# Editing a nanobody against an SsgA family regulator

The target is an SsgA family sporulation/cell division regulator from an unclassified Kitasatospora.

Target sequence: MPQIIETVVEASVAGPELRSVRIRFRYYPDDPFALHLDVGGDARRGGHGTVAWIAARELFTAGLRAPAGLGDLRVRPCGADLALLEFHSPSGHAVALISSQELCSFLARTFEAVPAGTEQERVRWPGTVASLLRQST

Starting nanobody, numbered sequentially along the chain: QVQLVESGGGLVRTGGSLRLSCAASGSTLFIFAWKWYRQAPGLQREWIATIYSSGRTKYASSVEGRFTGSRENEETVYLYLNNLEPEDTAVYYCEVELLGGLETYWGQGTQVTVSS

Predicted starting complex, target first:
Amino acid sequence: MPQIIETVVEASVAGPELRSVRIRFRYYPDDPFALHLDVGGDARRGGHGTVAWIAARELFTAGLRAPAGLGDLRVRPCGADLALLEFHSPSGHAVALISSQELCSFLARTFEAVPAGTEQERVRWPGTVASLLRQST
Amino acid sequence: QVQLVESGGGLVRTGGSLRLSCAASGSTLFIFAWKWYRQAPGLQREWIATIYSSGRTKYASSVEGRFTGSRENEETVYLYLNNLEPEDTAVYYCEVELLGGLETYWGQGTQVTVSS
């Protein structure tokens, strides 16, 4: 089985008082375009009470440099040392701040395992679909 | 943007050693890999080493065992050149690759000259 790449980072959630939560980042080499985030709860113990989010790996690489995303999860730099994550839902939104260094380190681990531009090679398609994708690239 | 400065080149005798450095400034948090290349006069640029932000390294077979790369911190890497031979004479270049593979940056190079 391909090894899952994971880390748990501390996040500060904006509000009347800053609150600390944990975010578990997971990367599955067999789902190479996506990051999976478990927010809140006991992220170290398998996500009891967590809220799960899935977003493109590229959203995070882009968001480290400039505001990125127009959907439910948005990422932007916040000063030199922090990344700001916006979680949007119909009932409201939440803002979390995490270390840019920890996010960069996690992403680097994912790119060592599945280099940028090689993601399509990890997706297992039926033969006809795989042939069409190879022709179009 | 990232700016790179290589240093540490010079003239050494066969069998000698040098330490090259590559210092980065600017948006260095996003650096994924430092790569070392060399180019002798009239030849194509040759890849010789990669140092990942994790600290992991890879080497070309022509230099493996003699050259060692290490990451000092987020902004600086070293390349230790040992047991130098006249064939190692070249300009040595540092390149950085940013996360996501979208951007690469190069330094101006540092000259290494190995005399017999």

All structures and binding changes here are computed predictions, not experimental observations.

## Trial 1: G100Y and E103T

With G100Y and E103T together in CDR3, predicted binding goes down. Neither the starting nanobody nor this variant can be placed reliably on the target, so there are no contacts to explain the drop. The starting design remains the incumbent.

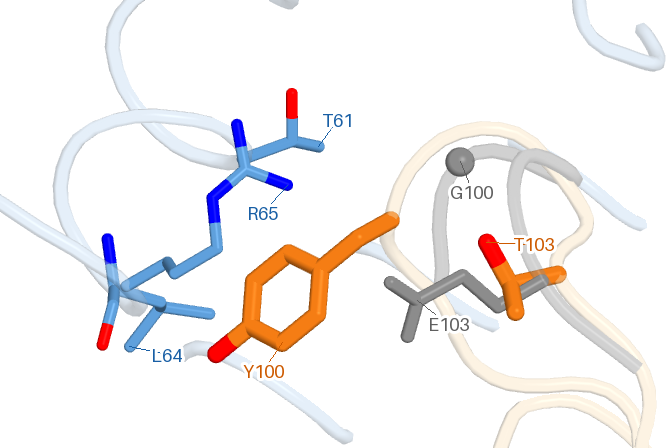
Binder edits G100Y and E103T near target T61, L64 and R65, with the old binder laid onto the new pose; old side chains are gray, new ones orange and target residues blue. Dashes in these pictures mark polar contacts in a single prediction; the text follows the consensus of the predictions, so the two can differ.

## Trial 2: F32Y

The computed result for F32Y is tighter binding. The nanobody, previously without a dependable pose, now settles with CDR1 residue Y32 against target A108 and F111. Tyrosine keeps a ring suited to this hydrophobic patch and adds a hydroxyl, although the contacts don't show why that helps. F32Y is carried forward.

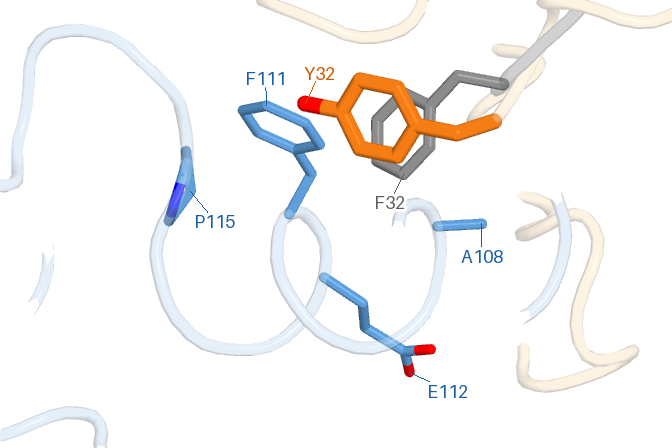
Binder edit F32Y beside target A108, F111, E112 and P115.

## Trial 3: L99I

Taken alone, L99I is predicted to bind more tightly than the incumbent. In CDR3, L99 lies against target C104, L107, A108 and F111. Isoleucine gives up C104, keeps the rest and adds a backbone hydrogen bond to target R65, perhaps because its branched shape seats the loop differently. Binder Y32 also reaches target E112, while binder E103 loses its salt bridge to target R65. L99I stays in.

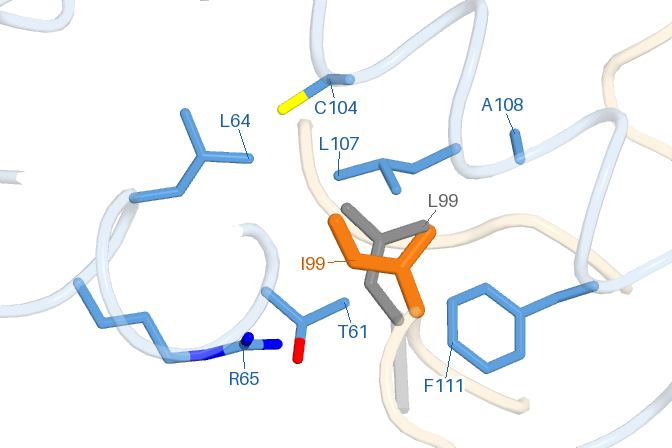
Binder edit L99I among target T61, L64, R65, C104, L107, A108 and F111.

## Trial 4: Y52L

When you put Y52L into CDR2, predicted affinity falls sharply. Binder Y52 rests against target E112, and with leucine the complex has no trustworthy arrangement. A shorter aliphatic side chain probably cannot stand in for the broad phenol ring. The incumbent keeps Y52.

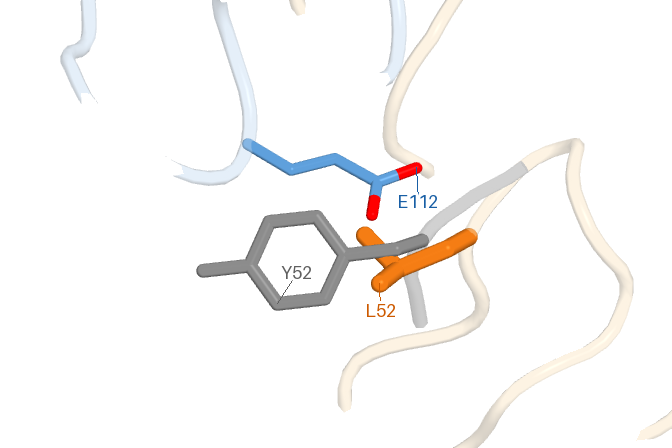
Binder edit Y52L next to target E112.

## Trial 5: Y32Q

For Y32Q, we'd expect weaker binding than the incumbent's. Tyrosine covers target A108, F111 and E112, whereas glutamine retains only F111, suggesting that the ring supplies useful packing surface. Nearby, binder L29 loses target C104, and binder F30 trades target R65 for S100. The salt bridge from binder E103 to target R65 returns but apparently cannot compensate. Y32 stays.

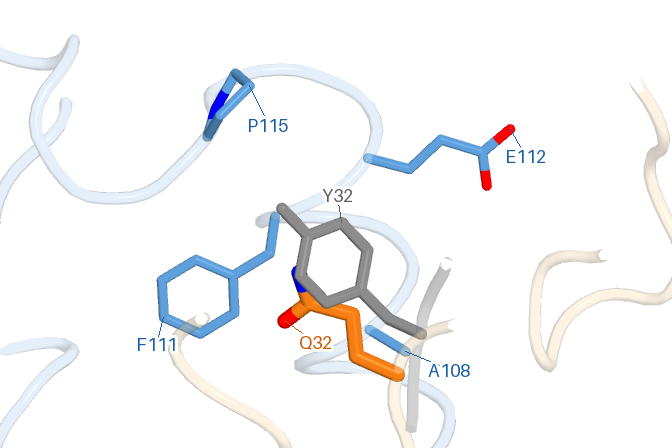
Binder edit Y32Q with target A108, F111, E112 and P115.

## Trial 6: S54F

The edit modeled here is S54F, and it appears to impair binding severely. In CDR2, S54 hydrogen-bonds to target E112; with phenylalanine, no convincing pose emerges. Losing the hydroxyl and adding bulk beside a carboxylate could both contribute. The edit is dropped.

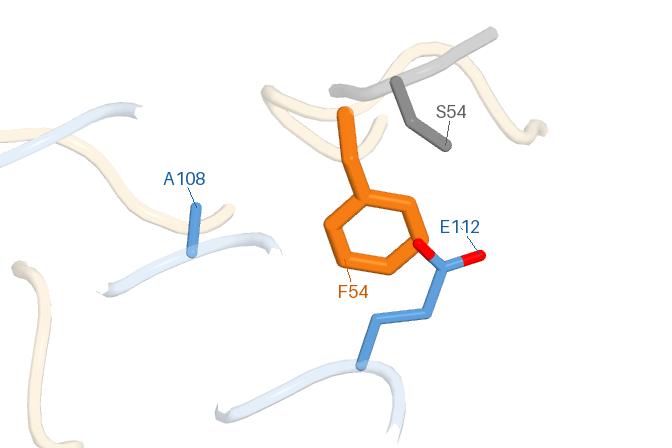
Binder edit S54F near target A108 and E112.

## Trial 7: Y32N and I99F

With Y32N and I99F, predicted binding goes far down. Binder Y32 and I99 share the target's A108 and F111 patch, and the variant's placement becomes uncertain. Asparagine may cover too little of that surface and phenylalanine may crowd it, but we can't separate their effects. Neither is kept.

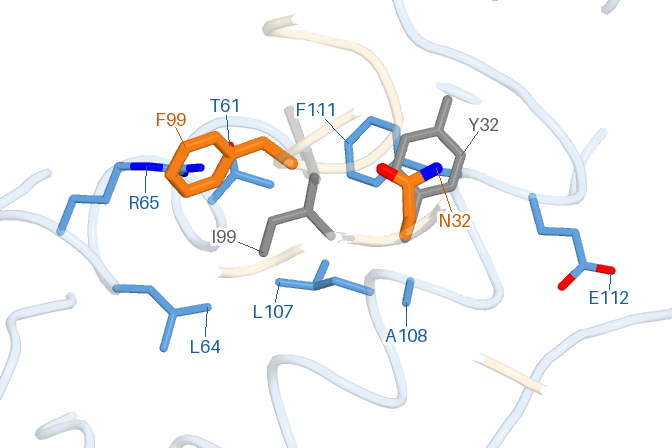
Binder edits Y32N and I99F, with the variant laid onto the earlier pose, near target T61, L64, R65, L107, A108, F111 and E112.

## Trial 8: S54K and R56F

The calculation for S54K with R56F gives much weaker binding. Both CDR2 positions engage target E112 in the incumbent, S54 by a hydrogen bond and R56 by a salt bridge. The variant has no well-defined pose, so lysine's positive charge seems insufficient to replace that arrangement. The incumbent stands.

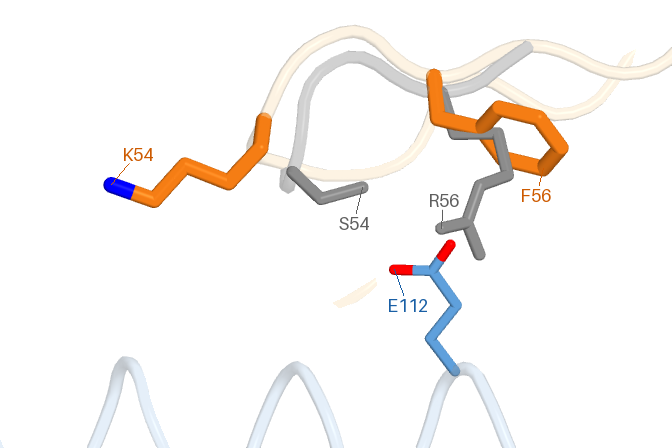
Binder edits S54K and R56F by target E112, with the variant laid onto the earlier pose.

## Trial 9: L29I and R56N

Taken as a pair, L29I and R56N are predicted to tighten binding. In CDR1, isoleucine contacts target C104 as leucine does. In CDR2, asparagine replaces arginine's salt bridge to target E112 with a hydrogen bond, so a positive charge looks dispensable here. The contacts don't reveal which edit brings the gain, and both join the incumbent.

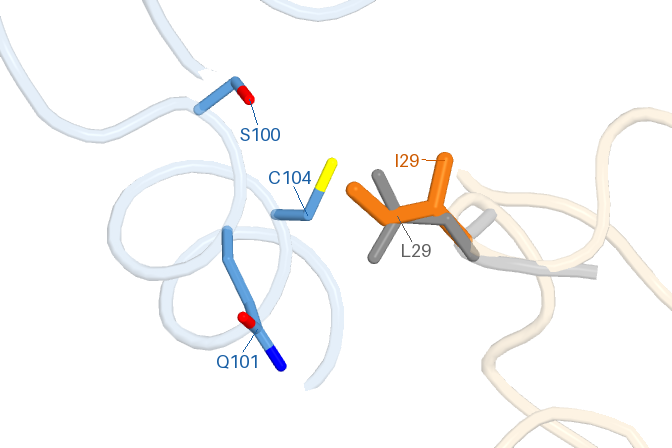
Binder edit L29I beside target S100, Q101 and C104.

## Trial 10: Y52S

Put Y52S into the binder and modeled affinity drops steeply. The ring that leans on target E112 is gone, and the nanobody can no longer be positioned with confidence. A hydroxyl on a short side chain seems a poor substitute for tyrosine's reach and surface. Y52 is retained.

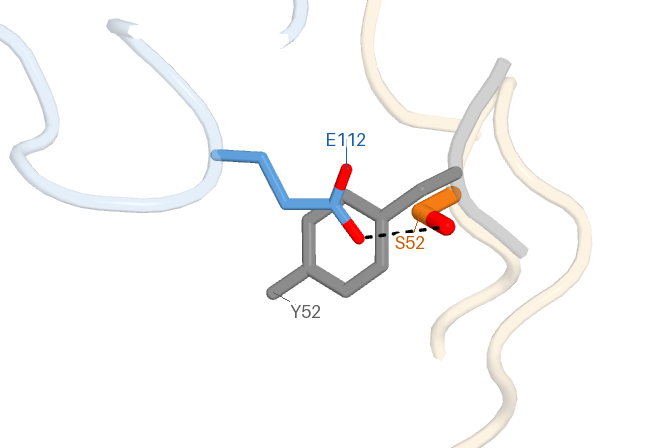
Binder edit Y52S next to target E112.

## Trial 11: G101R and L102G

For G101R with L102G, we'd expect stronger binding than the incumbent's. In CDR3, G101 only grazes target A116, and arginine brushes both A116 and target E58. Replacing L102 with glycine reduces its packing on A116 to a glancing touch.

Elsewhere, binder I29 gains target S100, and binder E103 regains its salt bridge to target R65. The benefit may therefore be indirect, through a reseated loop, and belongs to neither edit in particular. Both are carried forward.

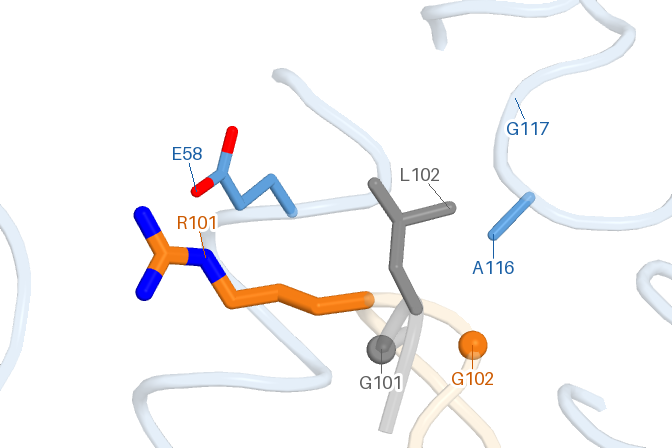
Binder edits G101R and L102G near target E58, A116 and G117.

## Trial 12: I29M and Y52P

Modeled together, I29M and Y52P appear to damage binding badly. In the incumbent, I29 lies along target S100, Q101 and C104, and Y52 meets target E112; the variant finds no credible pose. Proline removes the aromatic ring and constrains the backbone, a plausible cause, though methionine may contribute too. Both are discarded.

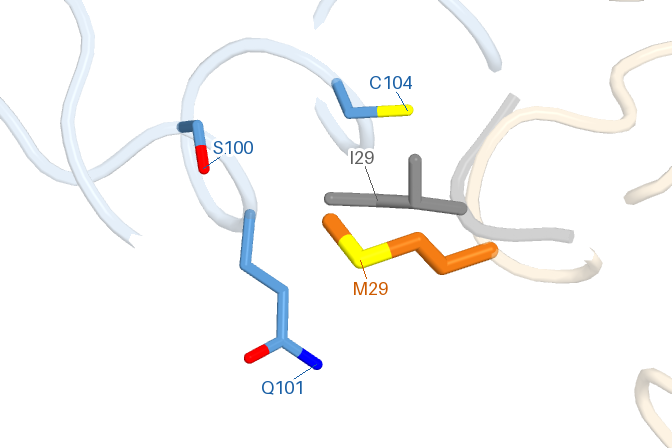
Binder edit I29M with target S100, Q101 and C104.

## Trial 13: I29K and S54R

With I29K and S54R, predicted binding goes down a long way. Lysine merely skims target A80, S100 and C104, in place of isoleucine's packing. Arginine turns serine's hydrogen bond to target E112 into a salt bridge, but the pose shifts: framework E74 loses its hydrogen bond to target Q101, and binder I99 leaves target T61. These losses probably outweigh the new charge pair. The incumbent is unchanged.

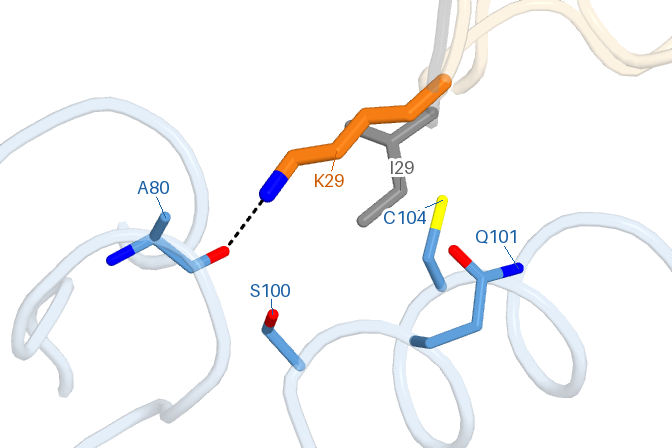
Binder edit I29K near target A80, S100, Q101 and C104.

## Trial 14: Y52M

Computed binding for Y52M is far weaker. Methionine still contacts target E112, as tyrosine does, yet binder I29 loses target S100 and binder I99 loses target T61. Tyrosine may help orient the whole nanobody, though these small changes don't fully explain so large a drop. The edit is rejected.

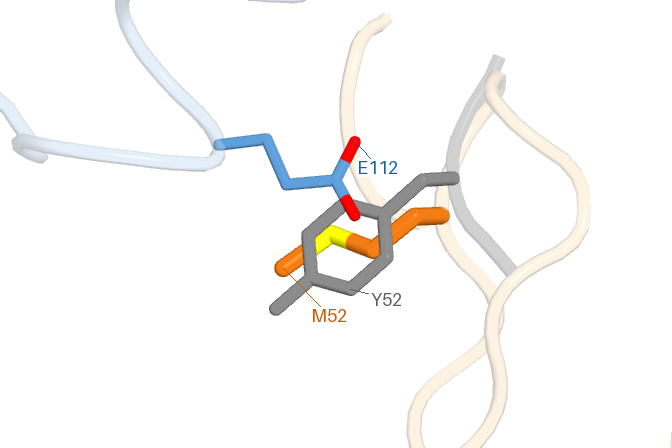
Binder edit Y52M beside target E112.

## Trial 15: F30W and G102V

Taken together, F30W and G102V are expected to loosen binding. In CDR1, tryptophan keeps phenylalanine's contacts with target L64, R65 and C104, and in CDR3 valine sits more fully on target A116 than glycine does. However, binder I29 loses target S100, Q101 and C104, and binder R101 approaches the likewise positive target R65. Added bulk at either site may disturb its neighbors. Neither edit is kept.

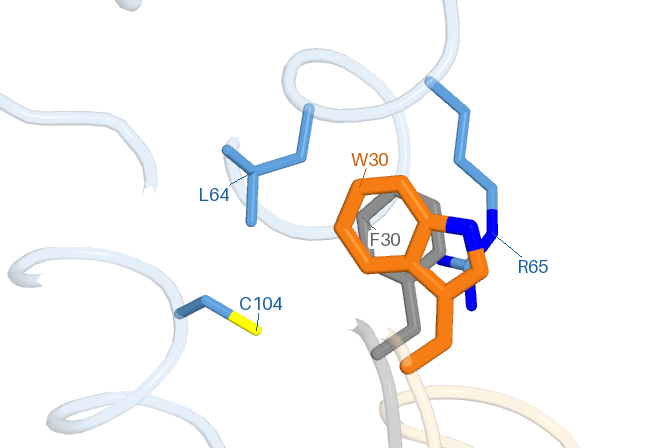
Binder edit F30W against target L64, R65 and C104.

## Trial 16: S54Q

When you introduce S54Q, predicted affinity falls heavily. Serine's hydrogen bond to target E112 gives way to packing against target R109. Binder N56 gains packing on E112, but binder I29 loses target S100 and binder E74 loses its hydrogen bond to target Q101. Glutamine is polar but probably too long to do serine's job. S54 stays.

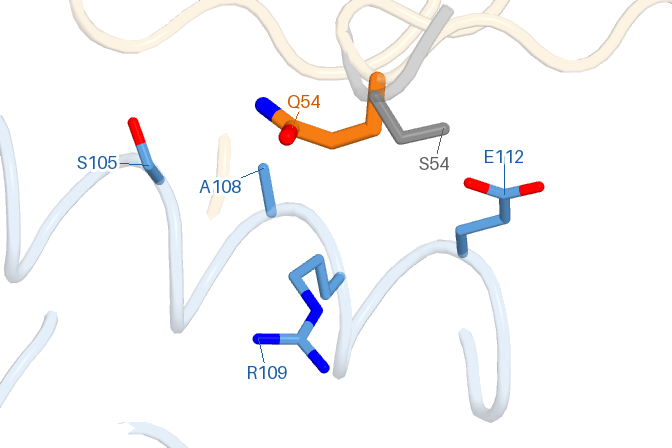
Binder edit S54Q among target S105, A108, R109 and E112.

## L29I, F32Y, R56N, L99I, G101R and L102G together

The best design is the incumbent from trial 11, which is predicted to bind far better than the start and has a confidently modeled interface.

Final sequence: QVQLVESGGGLVRTGGSLRLSCAASGSTIFIYAWKWYRQAPGLQREWIATIYSSGNTKYASSVEGRFTGSRENEETVYLYLNNLEPEDTAVYYCEVELIGRGETYWGQGTQVTVSS

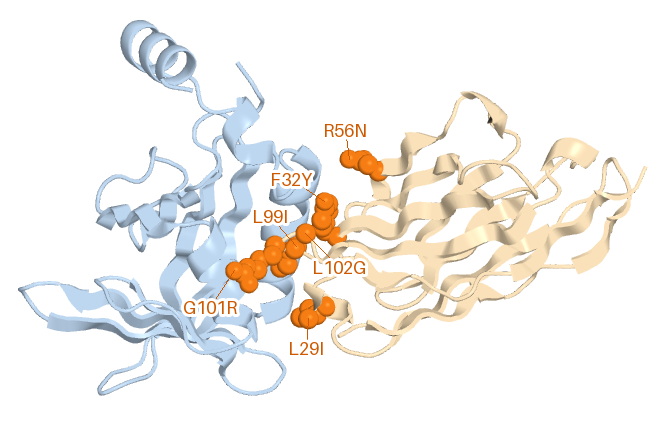
The whole final complex, with the target pale blue, the binder pale orange and side chains that differ from the start as orange spheres.

## What this target wants from a binder

The predictions favor well-fitted hydrophobic side chains on a mostly helical site. Binder Y32 and I99 cover target A108 and F111, with I99 extending to target T61 and L107. Single edits support tyrosine over phenylalanine or glutamine at 32, and isoleucine over leucine at 99. Binder I29 and F30 cover the area around target C104, though neither position is tested alone.

Around target E112, the predictions favor tyrosine at binder position 52 and compact hydrogen-bond donors, S54 and N56. Other polar links run from binder E74 to target Q101, and from binder E103 and the I99 backbone to target R65. Binder R101 and G102 are favored as a pair despite little direct contact.

Above all, the predictions argue against replacing binder Y52 or enlarging S54, since every such variant fares far worse, even one that gains a salt bridge. They also disfavor removing the ring at binder position 32 and, on the weaker evidence of paired edits, long flexible side chains at 29 or extra bulk at 30, 99 and 102.